Engineer: The target is a cupin domain-containing protein from an Anaerolineales bacterium.

Target sequence: MLKTVRNPVIGHWVTFLQIGAQTNGELLQIEYGVVEPENKPAIPLHMHLKCTERFEVVEGQLGVILDGERRVLGMGEQQLIPPGTPHTFWNAGDSELRFITDVRPAGELQTYWETVFGLAADGNVNAKGMPNLLQLAVVAPKADSYDPHVPVIMTKLLVFVLGGIGRLWGYKAKYPKYSAVAASPD

Starting minibinder sequence: MSRRLRRFLRRLFELMLRFYRRYFERRGYDDDEIRDYLRNSDLFQDFIDALGGEDFDDVFNRYFRRRR

A model of the two together, with the target as the first chain:
Amino acid sequence: MLKTVRNPVIGHWVTFLQIGAQTNGELLQIEYGVVEPENKPAIPLHMHLKCTERFEVVEGQLGVILDGERRVLGMGEQQLIPPGTPHTFWNAGDSELRFITDVRPAGELQTYWETVFGLAADGNVNAKGMPNLLQLAVVAPKADSYDPHVPVIMTKLLVFVLGGIGRLWGYKAKYPKYSAVAASPD
Amino acid sequence: MSRRLRRFLRRLFELMLRFYRRYFERRGYDDDEIRDYLRNSDLFQDFIDALGGEDFDDVFNRYFRRRR
Repeated sequence: MLKTVRNPVIGHWVTFLQIGAQTNGELLQIEYGVVEPENKPAIPLHMHLKCTERFEVVEGQLGVILDGERRVLGMGEQQLIPPGTPHTFWNAGDSELRFITDVRPAGELQTYWETVFGLAADGNVNAKGMPNLLQLAVVAPKADSYDPHVPVIMTKLLVFVLGGIGRLWGYKAKYPKYSAVAASPD
Repeated sequence: MSRRLRRFLRRLFELMLRFYRRYFERRGYDDDEIRDYLRNSDLFQDFIDALGGEDFDDVFNRYFRRRR
């Protein structure tokens, strides 16, 4: 049985299909779902510095902003997202969106989704479905995610300082509660 | 959130704003361009929310008010 994590505040879910532990760190493959149509992305514009992502639509219409250009992808269409490319996405259709995301190399993005969506399911997020500033600073390195409107050096400095403070206040990047809820091992 | 933690976050926010100012002014950005840049920054908004949800323009004007 596959593990699914949900963010009910924004109506998003993630099912882990293949994880880094199974692929020698070379691939994280997830199915991403967006339950309701969206007028704008719920996920902020961001970029990854150390991985390539690839989207492939399974059902619905995937809106993508990629390096400032808007595109809409239908079933079976794909979009490669190279490292350092500002992007975000939304459900541009009129029904539930489902798409596959391949992340190469896997990095630690699985932990990010587990923590952030786990916190959201427990109600420990703001109205945008994101944890508070200190919790975010602690877990954000797992996502290798950068706001393109913030100089990278500043992001690294702030994450170092705020993350340190966050850990002292008891925030963690990984919680056993959210990471240990794997499917039955057989 | 504790009063002590809020005070610390405010000082950190002020240091971040000083960094933004120097960084972008060295690159030729004027105050309006920096304002637009920060308005689109989720990090800046997260700090404002953590500090009590002040209005963006009030915060920007308080820190970036010019002395020219």

Analyst: Every verdict on binding comes from a computed assessment of a predicted interface, so neither structures nor outcomes are measured.

Engineer: I'm curious whether the binder edit Y23V leaves the target bound more firmly than the starting design does.

Analyst: No, less firmly, by prediction. A large aromatic side chain in the binder's first helix becomes a short, branched one. Neither design has a reliable placement on the target, so contacts cannot explain the loss. The start remains the incumbent, our best design so far.

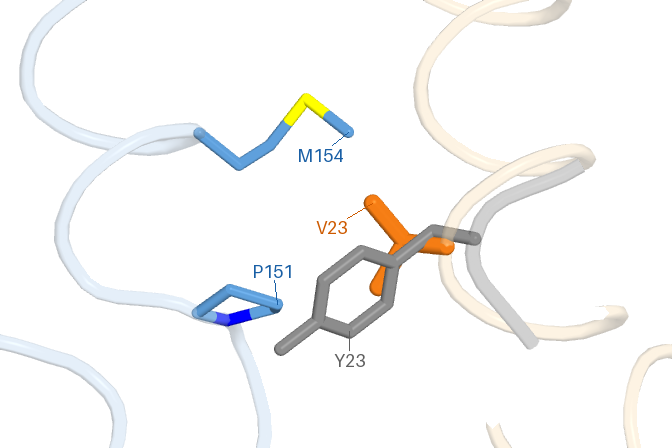
Y23V is shown with target Pro151 and Met154, with the old side chain gray, the new one orange and target residues blue. In every panel, a dashed line is a polar contact in that particular model; only those that persist from model to model count as bonds in the text.

Engineer: Does Y20I strengthen or weaken the complex?

Analyst: It weakens the predicted complex. Isoleucine keeps this first-helix position hydrophobic but gives up tyrosine's ring and hydroxyl. The binder's placement is uncertain before and after, and Tyr20 stays.

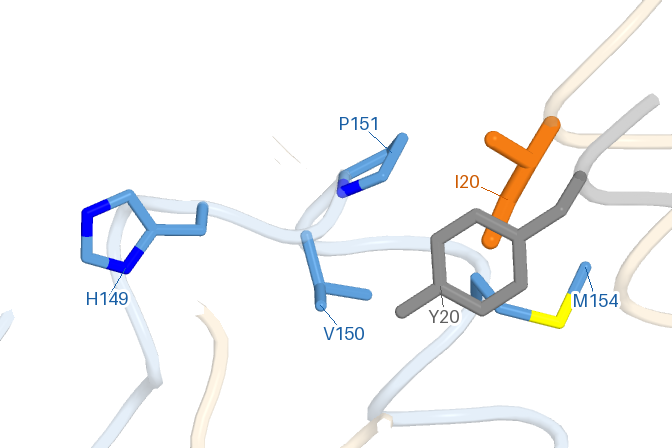
Y20I is shown with target His149, Val150, Pro151 and Met154.

Engineer: Is the effect of Y23I on affinity positive, negative, or null?

Analyst: Negative, as computed, again without a dependable pose. Both valine and isoleucine fall short of binder Tyr23, which may reflect a need for the ring or the cost of beta-branched side chains in a helix.

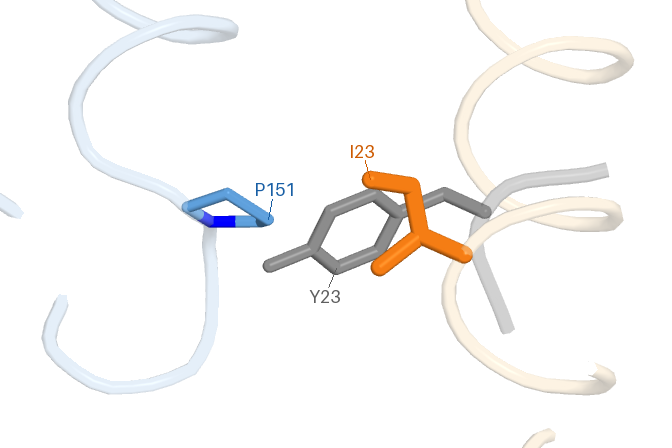
Y23I is shown with target Pro151.

Engineer: Is F19S likely to strengthen binding?

Analyst: No, it is predicted to weaken it. Small, polar serine takes a broad hydrophobic surface away from the first helix. That could matter, though there are no trustworthy contacts to confirm it.

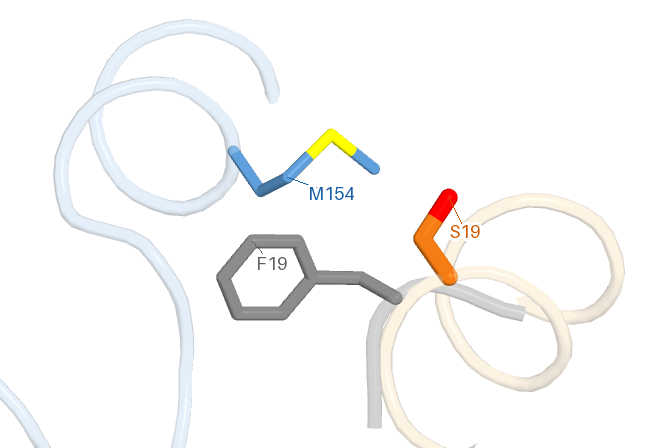
F19S is shown with target Met154, the old binder overlaid on the new pose.

Engineer: True or false: the L12N candidate would outperform the incumbent in binding the target.

Analyst: False, it is expected to underperform. Asparagine is more polar than leucine and less comfortable in a helix. Either could count at this first-helix site, but neither design docks convincingly.

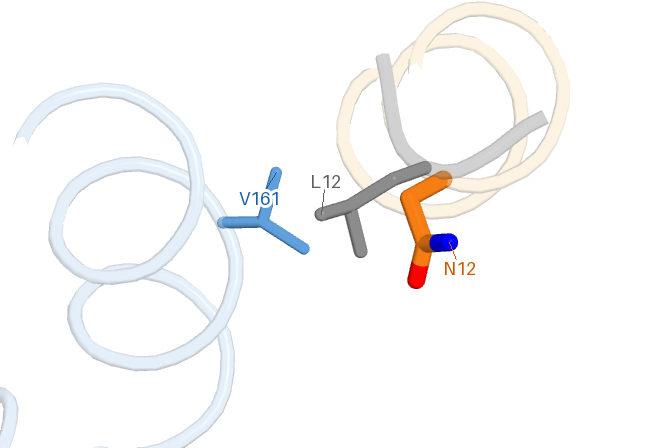
L12N is shown with target Val161, the old binder overlaid on the new pose.

Engineer: I'd appreciate your insight on whether F19I/S41N holds the target more firmly than the incumbent does.

Analyst: No, less firmly, in the prediction. The first helix loses an aromatic ring, and the loop between the second and third helices trades a hydroxyl for an amide. With the pose unresolved and the edits made together, I can't assign the loss to either.

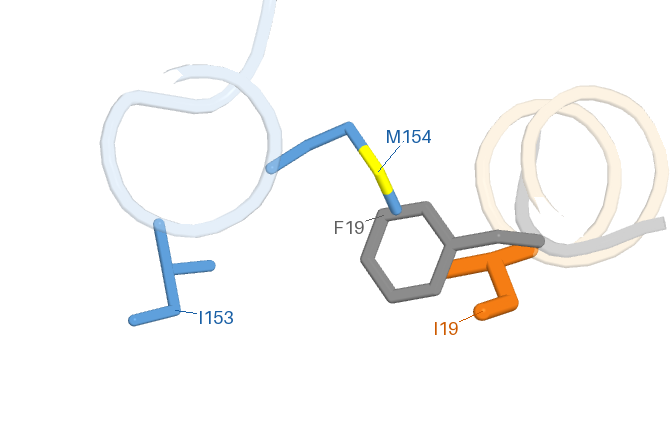
F19I is shown with target Ile153 and Met154.

Engineer: Does F19R/Y37W strengthen or weaken the complex?

Analyst: It weakens the modelled complex. A charge replaces a hydrophobic ring in the first helix, while the second helix gets a bulkier aromatic. The contacts are too uncertain to explain the result, and the start is still the incumbent.

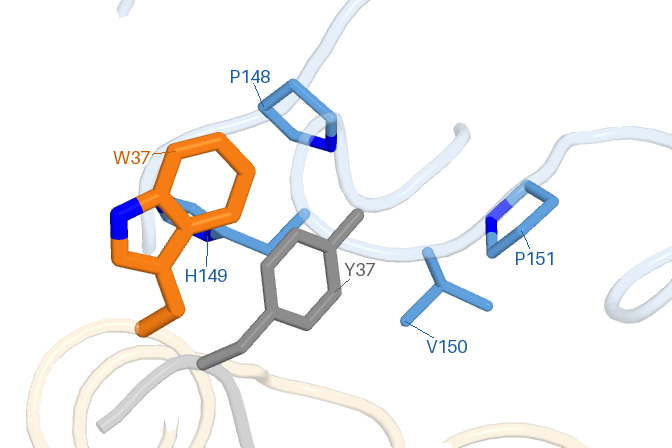
Y37W is shown with target Pro148, His149, Val150 and Pro151.

Engineer: Is the effect of D30S/S41N on affinity positive, negative, or null?

Analyst: Positive, by prediction, and the binder now takes a credible pose. Both edits lie in loops. Binder Ser30 has no consistent target contact, and Asn41 only brushes target Asp147. Removing a charge or reshaping a loop may help, but S41N also appears in a losing pair, and neither edit is isolated. Both carry forward.

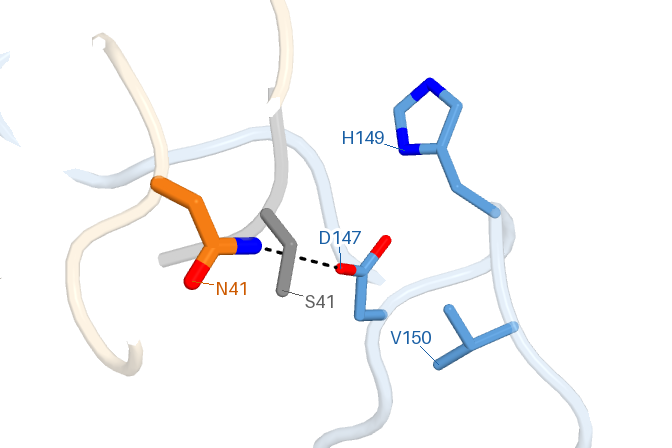
S41N is shown with target Asp147, His149 and Val150.

Engineer: Is D42E likely to strengthen binding?

Analyst: No, predicted binding is far weaker. Binder Asp42, in the third helix, forms a salt bridge with target Lys128. Glutamate keeps the charge but adds a methylene, and the pose becomes unreliable. I infer that side-chain length matters here in this incumbent.

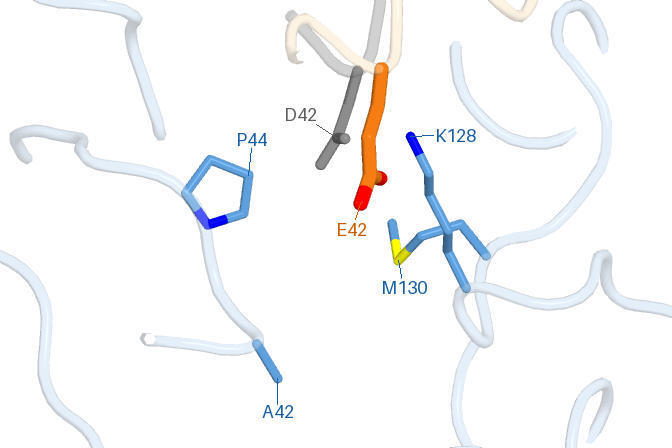
D42E is shown with target Ala42, Pro44, Lys128 and Met130.

Engineer: True or false: the F19L candidate would outperform the incumbent.

Analyst: False, it is predicted to underperform by a wide margin. Binder Phe19 rests against target Pro151 and Met154, and with leucine there is no clear placement. Every candidate replacing this phenylalanine loses, suggesting that its flat ring offers a fit that hydrophobicity alone does not.

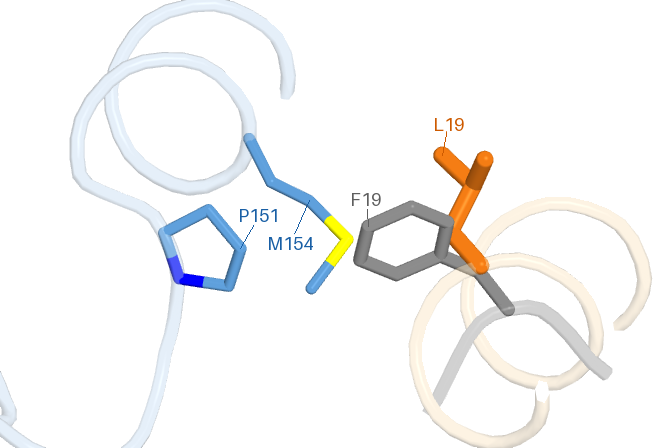
F19L is shown with target Pro151 and Met154.

Engineer: I'm curious whether Y20L/L43F leaves the target more firmly bound.

Analyst: No, less firmly, as modelled. Binder Tyr20 lies against target Val150, while binder Leu43, in the third helix, grazes target Leu133 and Leu158. Shrinking the former and enlarging the latter leaves the pose in doubt. Either could be responsible, and neither is kept.

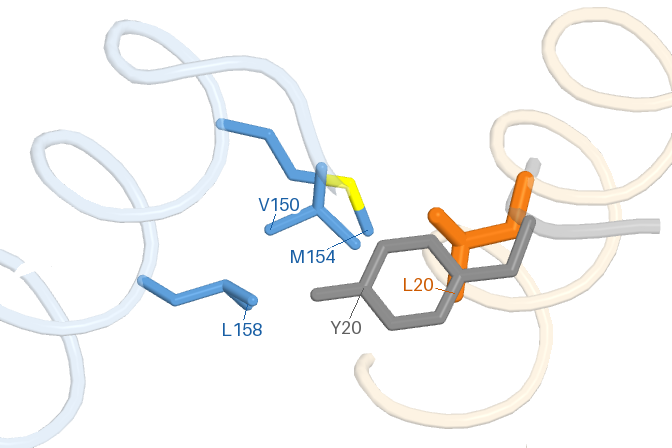
Y20L is shown with target Val150, Met154 and Leu158.

Engineer: Does D46G strengthen or weaken the complex?

Analyst: It greatly strengthens the predicted complex and joins the incumbent. Binder Asp46, in the third helix, hydrogen-bonds to target Asn126 and leans on Leu133, whereas glycine only skims that leucine. Elsewhere, target Lys128 loses its salt bridge with binder Asp42 and gains a hydrogen bond with the backbone of binder Arg39. The local contacts alone don't explain such a gain. Perhaps removing a carboxylate beside a hydrophobic residue lets the binder settle better.

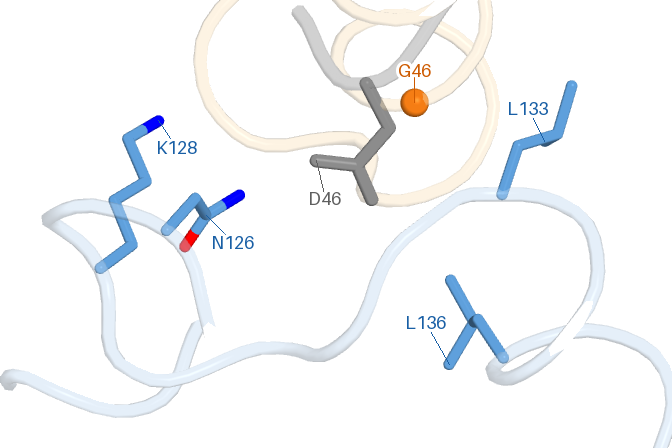
D46G is shown with target Asn126, Lys128, Leu133 and Leu136.

Engineer: Is the effect of R39K/N41A on affinity positive, negative, or null?

Analyst: Negative, as computed. In the binder's second helix, Lys39 preserves the backbone hydrogen bond to target Lys128. The incumbent's Asn41, however, now hydrogen-bonds to target Asp147, and alanine makes no lasting contact. That lost bond is the likelier cause, though the edits come together.

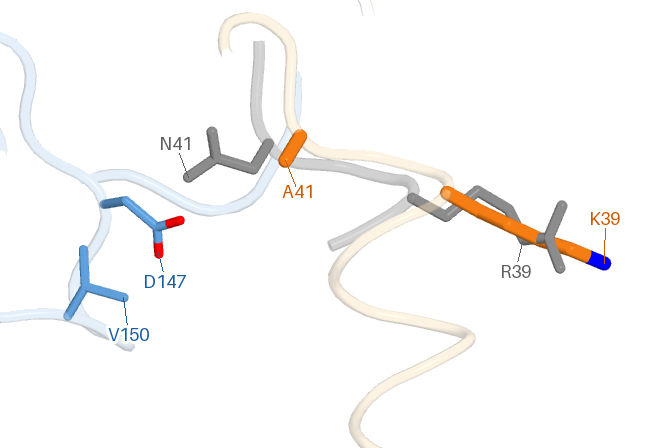
R39K/N41A is shown with target Asp147 and Val150.

Engineer: Is Y37I/L43I likely to strengthen binding?

Analyst: Yes, the prediction favors it, and both edits carry forward. Binder Ile37 sits against target His149, as the tyrosine does. Binder Leu43 presses on target Leu158, whereas Ile43 lightly meets target Leu133, Thr155, Leu158 and Val159. Its branching may suit this mostly hydrophobic patch, but the credit belongs to the pair.

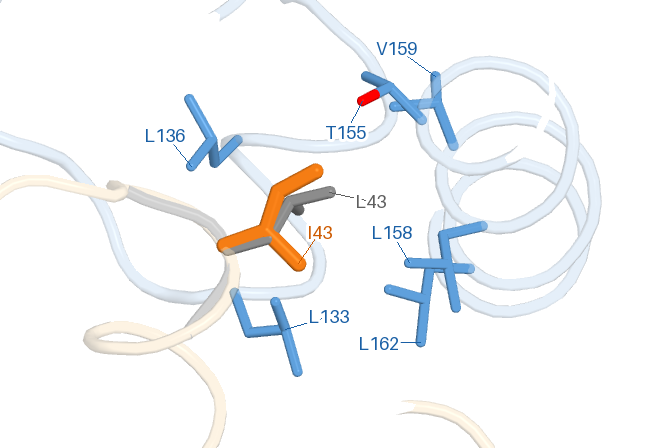
L43I is shown with target Leu133, Leu136, Thr155, Leu158, Val159 and Leu162.

Engineer: True or false: the F8A candidate would outperform the incumbent.

Analyst: False, the two roughly tie in predicted binding. Binder Phe8, in the first helix, covers target Val161 and Ile165, while alanine holds no stable contact. That packing appears dispensable, but the incumbent keeps Phe8.

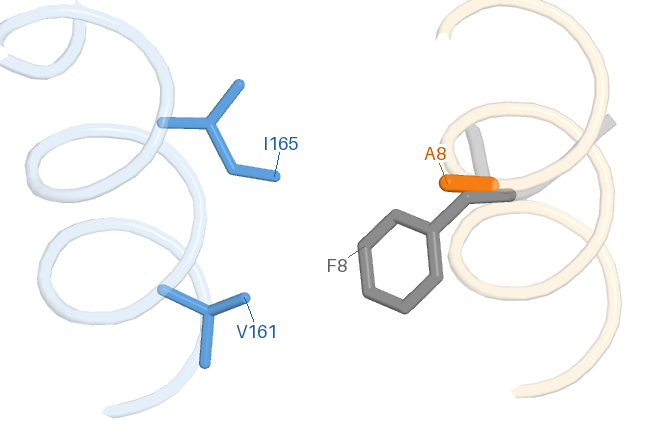
F8A is shown with target Val161 and Ile165.

Engineer: I'd welcome your view on whether M16T/Y20L binds the target more firmly.

Analyst: No, about as firmly, by prediction, so the incumbent stands. In the first helix, binder Met16 nestles against target Leu158, while threonine only grazes it and Met154. Binder Leu20 retains tyrosine's packing with target Val150 and Met154. Binder Phe47 gains contact with target Leu158 as binder Phe24 loses target Val150, so the hydrophobic changes may offset each other.

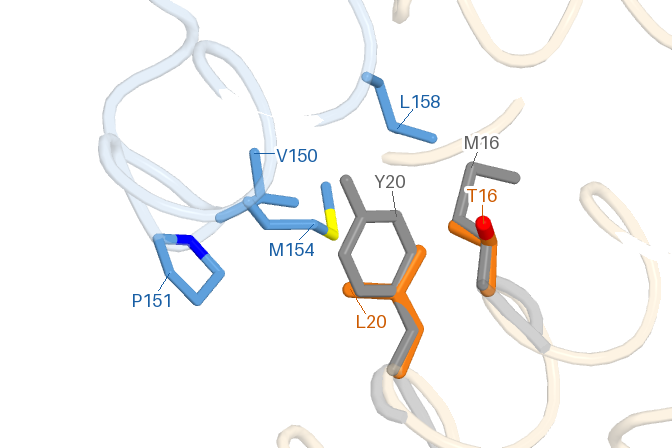
M16T/Y20L is shown with target Val150, Pro151, Met154 and Leu158.

Engineer: Does Q45E/G46R strengthen or weaken the complex?

Analyst: It does neither appreciably, as modelled, and isn't kept. In the third helix, binder Gln45 brushes target Lys128, whereas Glu45 hydrogen-bonds to target Asn126. Binder Arg46 goes beyond glycine's light touch on target Leu133, packing against Asn126, Leu133 and Leu136 and hydrogen-bonding to the Pro131 backbone. Losses may cancel those gains: binder Phe24 leaves target Val150, and binder Asp49 loses its bond to target Asn126. Since a large residue is tolerated in this pair, the benefit of D46G may owe more to removing aspartate than to making room.

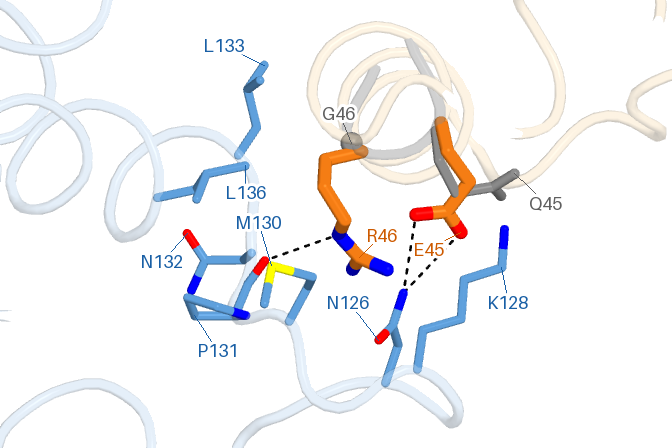
Q45E/G46R is shown with target residues including Asn126, Lys128, Pro131, Leu133 and Leu136.

Engineer: Is the effect of R39N on affinity positive, negative, or null?

Analyst: Essentially null, as computed. Binder Asn39 makes the same backbone hydrogen bond to target Lys128 as arginine and lysine do, which probably explains why the side chain matters little. Arg39 stays.

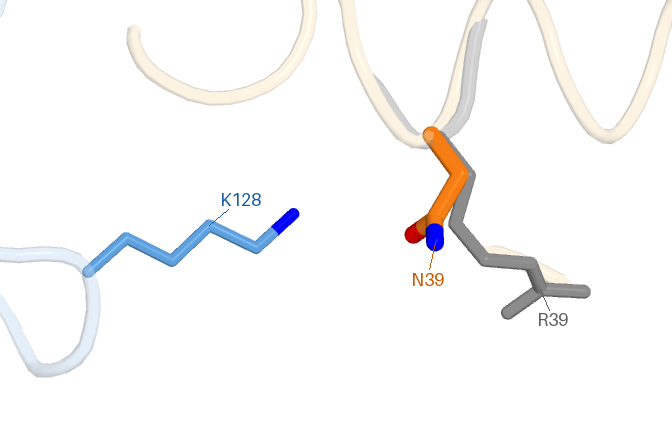
R39N is shown with target Lys128.

Engineer: Which design is best overall?

Analyst: The one carrying D30S/Y37I/S41N/L43I/D46G. Its predicted binding is far better than the start's, and its interface is modelled with confidence.

Final sequence: MSRRLRRFLRRLFELMLRFYRRYFERRGYSDDEIRDILRNNDIFQGFIDALGGEDFDDVFNRYFRRRR

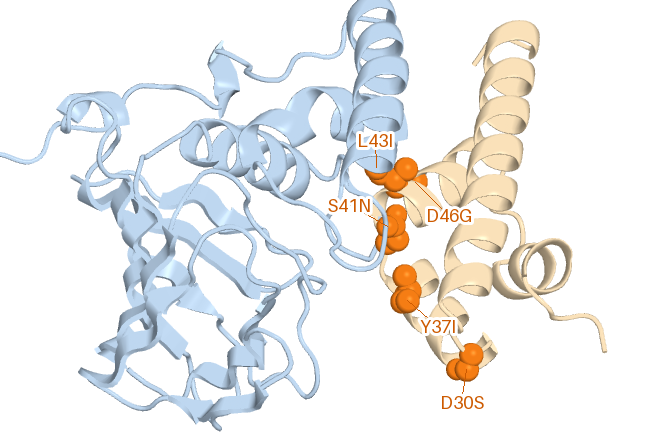
The whole final complex is shown with the target pale blue, the binder pale orange and side chains that differ from the start as orange spheres.

Engineer: What does this target want from a binder?

Analyst: The predictions favor a broad hydrophobic face. Binder Phe19, Tyr20, Tyr23 and Phe24 cover the target patch of Val150, Pro151 and Met154, with binder Ile37 against target His149. Binder Leu5, Phe8, Leu12 and Met16 follow the target's helical surface from Leu158 to Trp169. Binder Phe47 and Ala50 meet target Leu133, with binder Ile43 lightly engaged nearby. Phenylalanine at binder position 19 is the clearest preference, whereas position 8 tolerates alanine, and positions 16 and 20 accept threonine and leucine together.

Around that face, they favor hydrogen bonds from binder Asn41 to target Asp147, from binder Asp49 to target Asn126, and from the backbone at binder position 39 to target Lys128, where the binder's side chain can vary. They favor glycine over aspartate at binder position 46, with no net benefit from the extra contacts of Q45E/G46R. They disfavor replacing Phe19 and, at least while its salt bridge is present, lengthening binder Asp42. With less structural support, they also disfavor asparagine at binder position 12, isoleucine at 20, and valine or isoleucine at 23.